The target, a polysaccharide export outer membrane protein from Gammaproteobacteria incertae sedis: MHYLKLTILFAATLILTACSPGMKMDKNIYDGDMSDTILITPDLVKKLNVNHKNNPIYKVGRQDVLSVKVWGDEGLSAVNDNKNANQKVDDLIVQNSGEIFYPYIGNIKVIGKSIEQIRILLTQKLSKYITNPQISVSVSQYHSKRVHIMGEVRRPKTYVITNVPMSLLDATLLGGIDNATADTQQIYVIRRFKKDKPKIYQFNGEFADTMLLAGQFYLKPNDVVFIAPAGVASWNRVISNILPSANLKAATN

The starting binder, a 118-residue nanobody: ELQLVESGGGLVQAGGSLTVSCAASGRTSGITAMGWSRQAPGKERELVAVITDGGRTYYADTVKGRFTISRDNAKNTLYLQMNSLKPEDTAMYYCAAYVDGPVGSIYWGQGTQVTVSG

Computed backbone of the complex, before any changes:
């Protein structure tokens, strides 16, 4: 019984804060289970970007294809990058085991490593067989890291993440927000960590100064970017739906 | 390959106006958005303005109301009209293009210098 009057006061407080700039839309954006919604704010982005997250080094994953070039084979000059030399160039698929196969050294675990770590590892293992090996490693095909863009966009699909980080802004610009149907106040990033309950981040793209913020929020593999339809959950409709509950009739007329 | 070439930079007095442009050439199909960023010496690159292929525009607060982004799709040319210029607008201005594909790609131009003298 006491909760009904507290609910009215709490709803009135939310209405008042919603009318002012910078309103915190914590946990009650929609009618339903939005209690885990996290607003993308400057403080959140700064926190997430501490410790070199701003500048992620690509980590190789399953089904990526690596290009491996090796010089310093027996009888070769130390610097020979032309095609008439005994330069060894291999395209190697990262197997579902997370390994690549390389002659003489066998299967090598590469999943979760950078191309520089793989280069060092290959140099180390191949120096047993080749005097002073010179090794170059690159990713020739990216397959392992994906993000999904859906909702009120013109190009809903899955995008592959490369060695160039993809921000939330990049995703919205690639997907093309549908100006006629989208609610740009309601852009979501749905992110799952292992077996944990998904985290739902919300970005309000209505304000011009928030453009930089979306450009600093980097997407992770398997993130889902959802752009909500317009015409649902206007603040006026949300307020009206809260007020006419059966137990509020005694307070309102 | 998609190439972006900026032009129209130069020296202008405070309070003046300048238009910079960015010509896209090569594989121009699939551009979903274009934008301008700027970098002043010793500062991080900052987004200035973006226009989507649907015509929606976004502006940094520092330029809102003074700068206008536009795009001529027939010429594949991006424009930034800069009015009421301030010395703080002095920077290298870079064009960016967002290109649709299985791997989302962002292409950058070489930049054009804008210098605003007091």
């Amino acid at each position: 019984m006491h909760y009904l009057k507290l609910t009215i006061l709490f709803a009135a407080t939310l209405i008042l804060t919603a009318c002012s700039p910078g309103m915190k839309m914590d946990k009650n954006i929609y009618d339903g289970d939005m209690s885990d919604t996290i607003l993308i704010t400057p403080d959140l982005v700064k926190k997430l970007n501490v410790n070199h997250k701003n500048n992620p080094i690509y980590k190789v994953g399953r089904q990526d294809v690596l290009s491996v070039k090796v010089w310093g084979d027996e009888g070769l000059s130390a610097v020979n990058d032309n095609k008439n030399a005994n330069q060894k160039v291999d395209d190697l698929i990262v197997q579902n085991s997370g390994e690549i196969f390389y002659p003489y050294i066998g299967n090598i675990k590469v999943i979760g490593k950078s191309i520089e770590q793989i280069r060092i590892l290959l140099t180390q293992k191949l120096s047993k067989y080749i005097t002073n090996p010179q090794i170059s490693v690159s990713v020739s095909q990216y397959h392992s890291k994906r993000v999904h863009i859906m909702g009120e966009v013109r190009r809903p699909k899955t995008y592959v993440i490369t060695n160039v980080p993809m921000s939330l802004l990049d995703a919205t610009l690639l997907g093309g927000i549908d100006n006629a149907t989208a609610d740009t106040q309601q852009i979501y990033v749905i992110r799952r960590f292992k077996k944990d309950k998904p985290k739902i981040y919300q970005f309000n793209g209505e304000f011009a100064d928030t453009m930089l913020l979306a450009g600093q929020f980097y997407l992770k593999p398997n993130d889902v970017v959802f752009i909500a339809p317009a015409g649902v959950a206007s603040w006026n409709r949300v307020i009206s739906n809260i007020l006419p509950s059966a137990n509020l009739k005694a307070a309102t007329n | 390959e998609l190439q972006l070439v900026e032009s129209g930079g130069g020296l202008v007095q405070a309070g003046g106006s300048l238009t910079v442009s960015c010509a896209a050439s090569g594989r121009t199909s699939g551009i979903t958005a274009m934008g301008w960023s700027r970098q002043a010496p010793g500062k991080e690159r900052e987004l200035v303005a973006v226009i989507t292929d649907g015509g929606r525009t976004y502006y940094a607060d520092t330029v809102k109301g003074r700068f206008t982004i536009s795009r001529d799709n027939a010429k594949n040319t991006l424009y930034l009209q800069m009015n009421s210029l301030k010395p703080e607008d002095t920077a290298m201005y870079y064009c960016a293009a967002y290109v649709d594909g299985p791997v989302g790609s962002i292409y950058w131009g070489q930049g054009t210098q804008v210098t605003v003298s007091g």

The site centred on a helical stretch of the target, where L169, L173 and L174 formed a hydrophobic patch beside D170. Around it lay the basic R154, R155 and K157, a strand carrying Y159 and V160, and a helix bearing M211 and L212. All structures and outcomes here were computed rather than measured, so real binding may differ. Numbering runs sequentially along each chain, without an antibody scheme. Each step made one mutation in the parent, the best design up to that point.

Step 1 made V103L in CDR3, where the valine rested against target V160 and T162. With this mutation, engagement was predicted to be severely impaired. The variant could not be placed reliably on the target, so the reason is uncertain, but leucine's longer reach may have fitted poorly where a compact valine had sat.

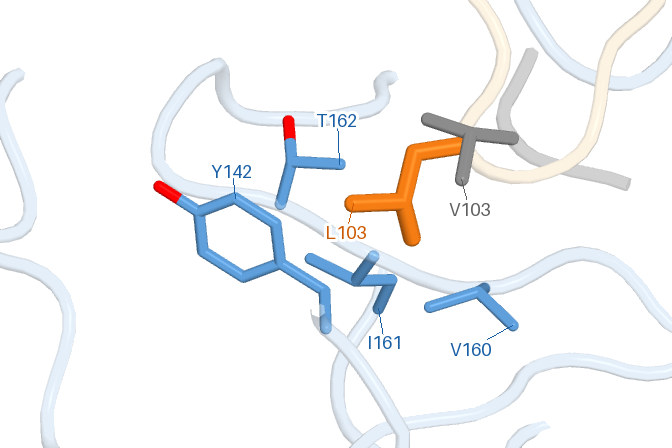
V103L laid onto the parent's pose, with the old side chain gray, the new one orange, and target Y142, V160, I161 and T162 blue. Only one of the repeated predictions is pictured each time, with dashes for its possible hydrogen bonds; the description keeps to bonds found in a majority of the models.

Step 2, D100S, changed a CDR3 aspartate that formed a salt bridge with target K157, hydrogen-bonded to Y159 and touched R155. Following the mutation, modelled binding was sharply reduced. No dependable pose emerged. Serine can hydrogen-bond, but it probably lacked the charge and reach to hold the lysine.

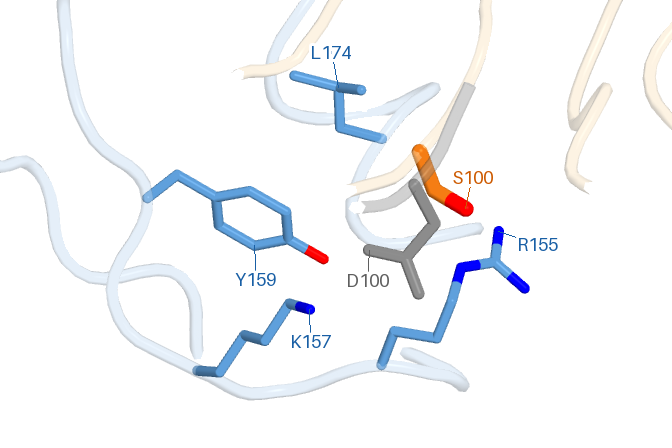
D100S beside target R155, K157, Y159 and L174.

Step 3 made T32S in CDR1. The threonine lay against target R155 and L174 and hydrogen-bonded to the backbone of L173. For this binder, serine was predicted to hinder binding. Its placement was uncertain, but since it kept the hydroxyl, the missing methyl group may have supplied packing or oriented the hydrogen bond.

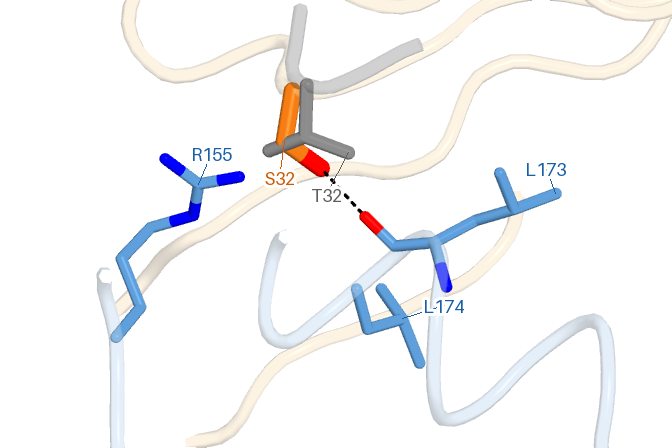
T32S with target R155, L173 and L174.

Step 4, D53N, altered a CDR2 aspartate that was salt-bridged to target R154 and R155. The variant fell far short of the parent in the prediction and had no well-defined pose. Asparagine is nearly the same shape as aspartate but neutral, which pointed to charge as the important property.

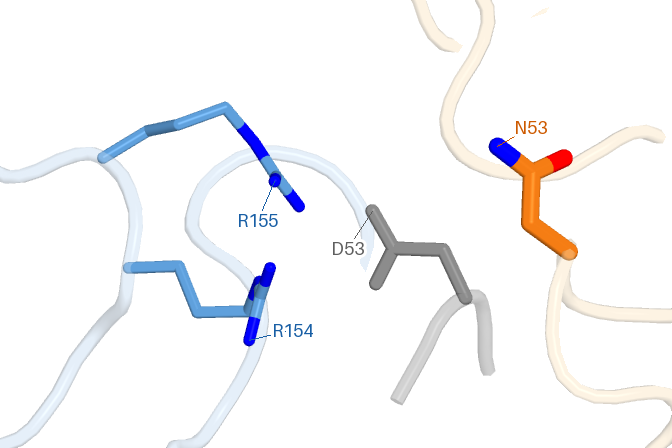
D53N next to target R154 and R155.

Step 5 made T52D in CDR2, where the threonine only grazed target L173 and N179. Engagement was expected to be greatly enhanced, and this variant became the parent. The aspartate made just marginal contact with target R154 and L173, so direct contacts did not explain the gain. Extra negative charge near the target's arginines was a plausible cause, since electrostatic attraction acts at a distance.

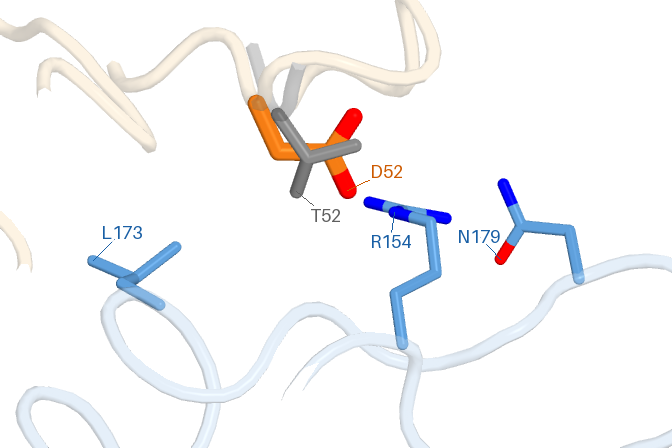
T52D among target R154, L173 and N179.

Step 6 added Y58M in CDR2, replacing a tyrosine that leaned on target A208 and M211. Predicted binding was enhanced, and T52D/Y58M became the parent. Methionine packed against target L169 and M211, and binder D52 now formed a salt bridge with target R154. A flexible nonpolar chain may have fitted this hydrophobic surface better than a rigid ring, letting the loop settle.

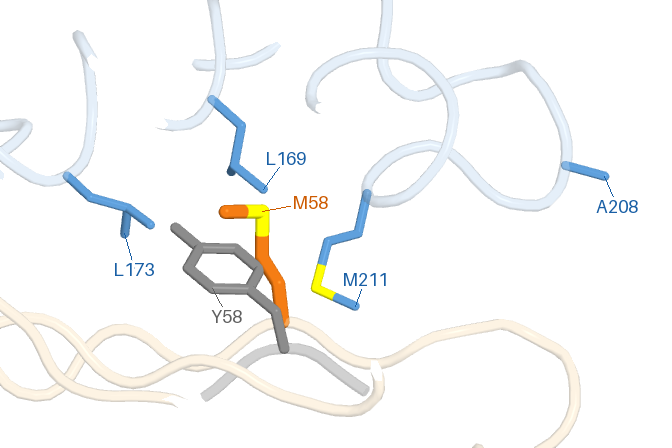
Y58M with target L169, L173, A208 and M211.

Step 7, T32Y, returned to the threonine that touched target R155, L174 and the backbone of L173. Tyrosine strongly hindered modelled binding. It still met R155 and L174, but its hydrogen bond moved to the backbone of L174 and the binder shifted. Despite new contacts from the framework and CDR3, binder A33 left target L173, and binder D52 and D53 both lost target R154. The ring was probably too large for the original arrangement.

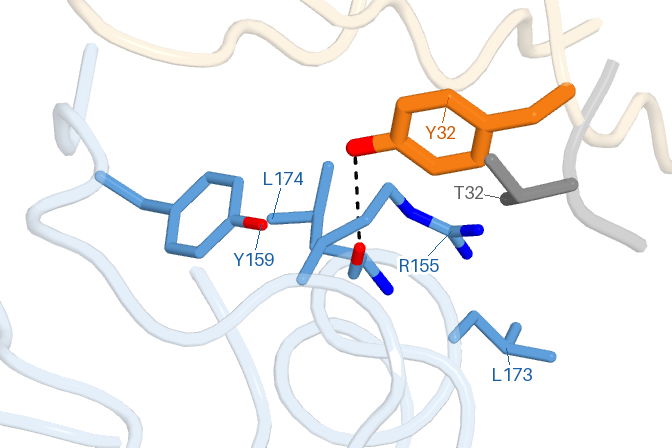
T32Y near target R155, Y159, L173 and L174.

Step 8 made V50E in CDR2, where the valine sat against target L173 and M211. This binder was predicted to underperform the parent by a wide margin, and no reliable pose was found. Burying a carboxylate against nonpolar side chains likely cost hydration with no compensating partner.

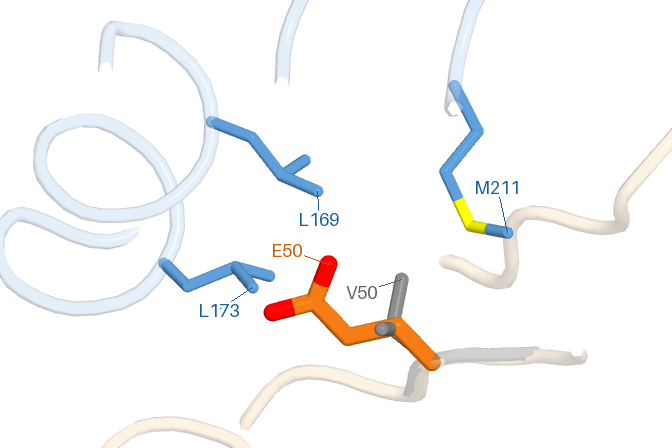
V50E overlaid on the parent's pose, with target L169, L173 and M211.

Step 9, D53S, replaced the aspartate paired with target R154 and R155. Engagement was expected to be heavily impaired. Serine made no lasting contact, and the bridge from binder D52 to target R154 also went, as did contacts of binder R56 and D61. The aspartate thus seemed to steady its neighbours too.

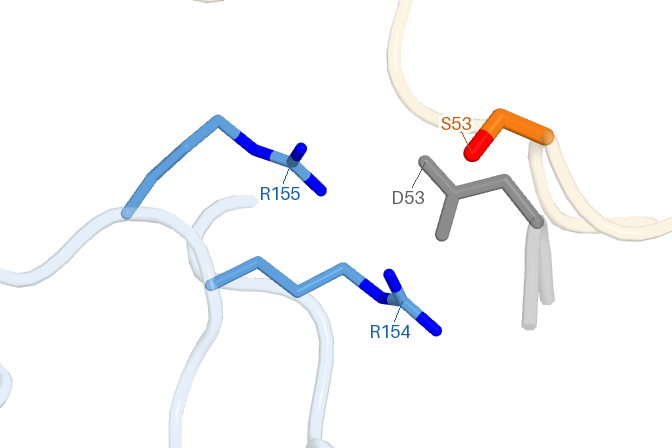
D53S with target R154 and R155.

Step 10 made V99Y in CDR3, at a valine that only brushed target L174. Following the mutation, computed binding was reduced. Tyrosine engaged L174 no more closely. Contacts appeared elsewhere, including a salt bridge from binder K64 to target D209, but binder T32 lost target L174 and binder D52 lost target R154. The cost was probably indirect.

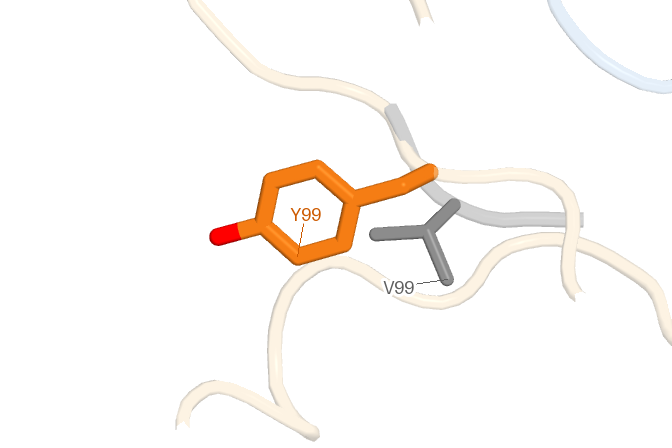
V99Y, with no target residue close enough to be drawn.

Step 11, V50D, revisited the valine lying on target L173 and M211. Aspartate was predicted to hinder binding severely, and the pose was unresolved. Two acids of different length had now fared alike, suggesting that this patch disfavored negative charge.

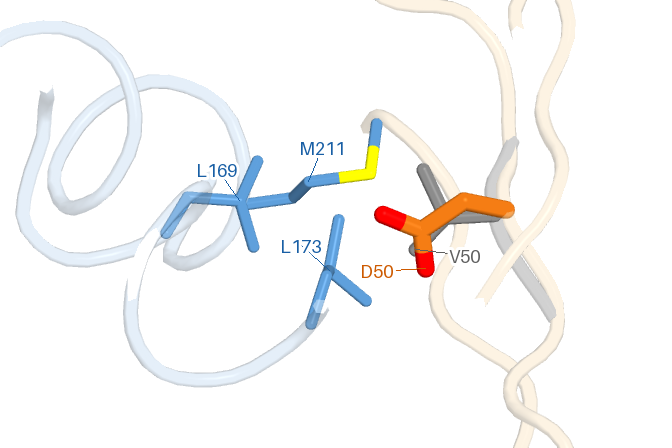
V50D laid onto the parent's pose, beside target L169, L173 and M211.

Step 12 made D53I, at the aspartate bridging target R154 and R155. In the prediction, the variant trailed the parent badly. Isoleucine scarcely reached R154, and binder T32, D52 and R56 lost contacts as well. Neither an amide, a hydroxyl nor a hydrocarbon had stood in for the acid, most simply because none carried its charge.

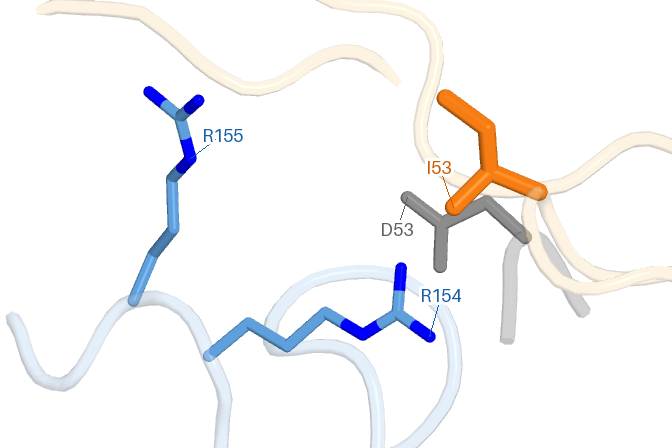
D53I beside target R154 and R155.

Step 13, D52L, exchanged the aspartate that was salt-bridged to target R154. With leucine, predicted engagement was greatly impaired. The new side chain only skimmed target L173, the binder moved, and its D53 lost both target arginines. Similar bulk without the charge was apparently unable to hold CDR2 in place.

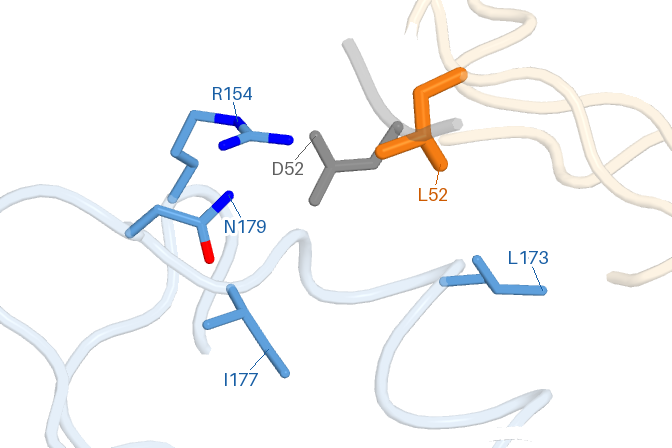
D52L among target R154, L173, I177 and N179.

Step 14 made G54W in CDR2, where the glycine backbone hydrogen-bonded to target N179. Modelled binding was reduced. Tryptophan lay against target R154 instead. That packing perhaps failed to repay the lost hydrogen bond, or the loop may have needed glycine's backbone freedom.

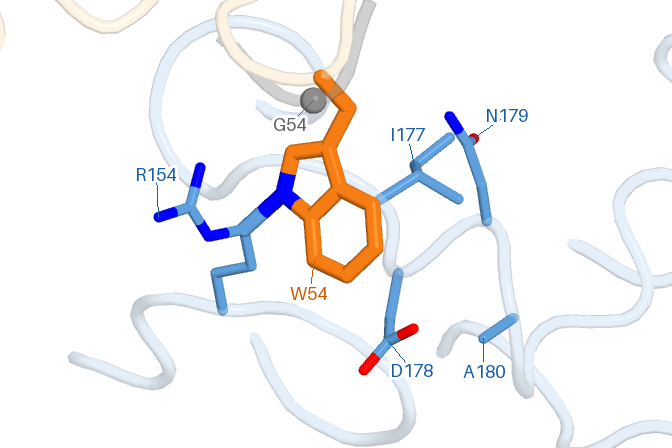
G54W with target R154, I177, D178, N179 and A180.

Step 15, Y98R, changed a CDR3 tyrosine that hydrogen-bonded to target D170 and covered D170, L173 and L174. Arginine was computed to hinder binding greatly, leaving no trustworthy pose. Although it could in principle pair with D170, it was probably a poor substitute for an aromatic ring over the leucines.

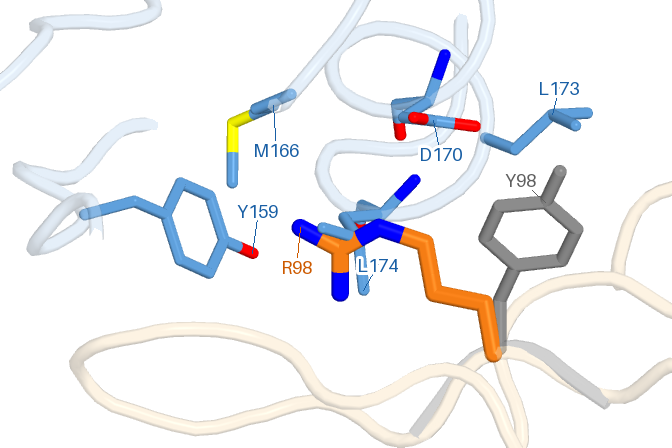
Y98R overlaid on the parent's pose, with target Y159, M166, D170, L173 and L174.

Step 16 made D52G, removing the side chain paired with target R154. This binder was predicted to fall far below the parent. Glycine held no stable contact, and the pose changed. Threonine, leucine and glycine had all done much worse than aspartate here, which argued for charge over size.

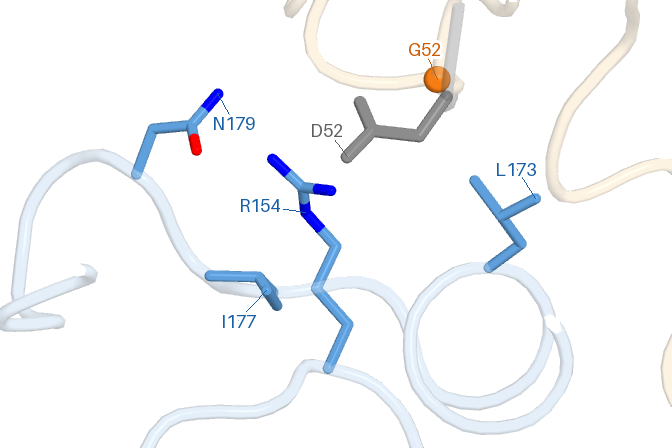
D52G near target R154, L173, I177 and N179.

Step 17 made G104L in CDR3, where the glycine lightly touched target Y159 and L174. Engagement was expected to be enhanced, and the mutation was kept. Leucine nestled against target M166, D170 and L174, although binder R56 lost its contact with target N179. The added side chain likely filled unused space at the edge of the hydrophobic patch.

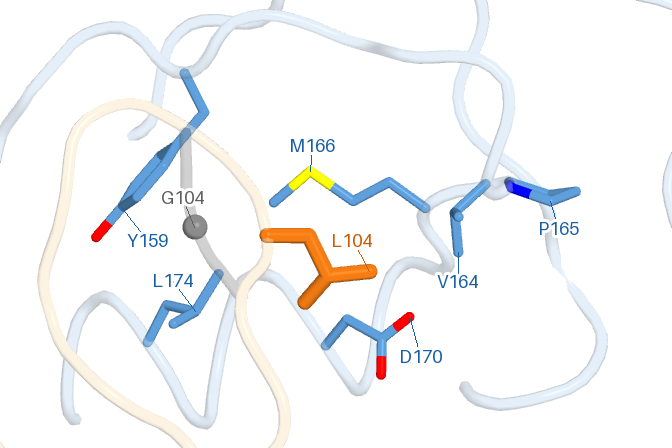
G104L with target Y159, V164, P165, M166, D170 and L174.

The best design overall was T52D/Y58M/G104L, which had a confidently modelled interface and was predicted to bind far better than the start: ELQLVESGGGLVQAGGSLTVSCAASGRTSGITAMGWSRQAPGKERELVAVIDDGGRTMYADTVKGRFTISRDNAKNTLYLQMNSLKPEDTAMYYCAAYVDGPVLSIYWGQGTQVTVSG

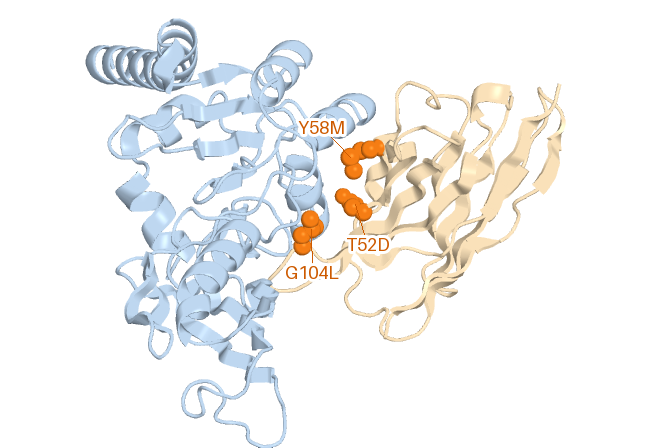
The final complex, with the target pale blue, the binder pale orange and the side chains of T52D/Y58M/G104L as orange spheres.

Taken together, the predictions favored a binder that met the target's basic residues with acids: aspartate at 52 for target R154, at 53 for R154 and R155, and at 100 for K157. Over the helices they favored nonpolar side chains, with binder V50 on target L173, methionine at 58 on target L169 and M211, and leucine at 104 on target M166 and L174. Binder Y98 suited the mixed surface, offering a ring to the target's leucines and a hydrogen bond to its D170.

Elsewhere in the binder, the predictions preferred compact residues: threonine at 32, valine at 99 and 103, and glycine at 54. They disfavored enlarging any of these or trimming T32, removing the charge at 52, 53 or 100, and putting an acid at 50 or arginine at 98 against the hydrophobic patch.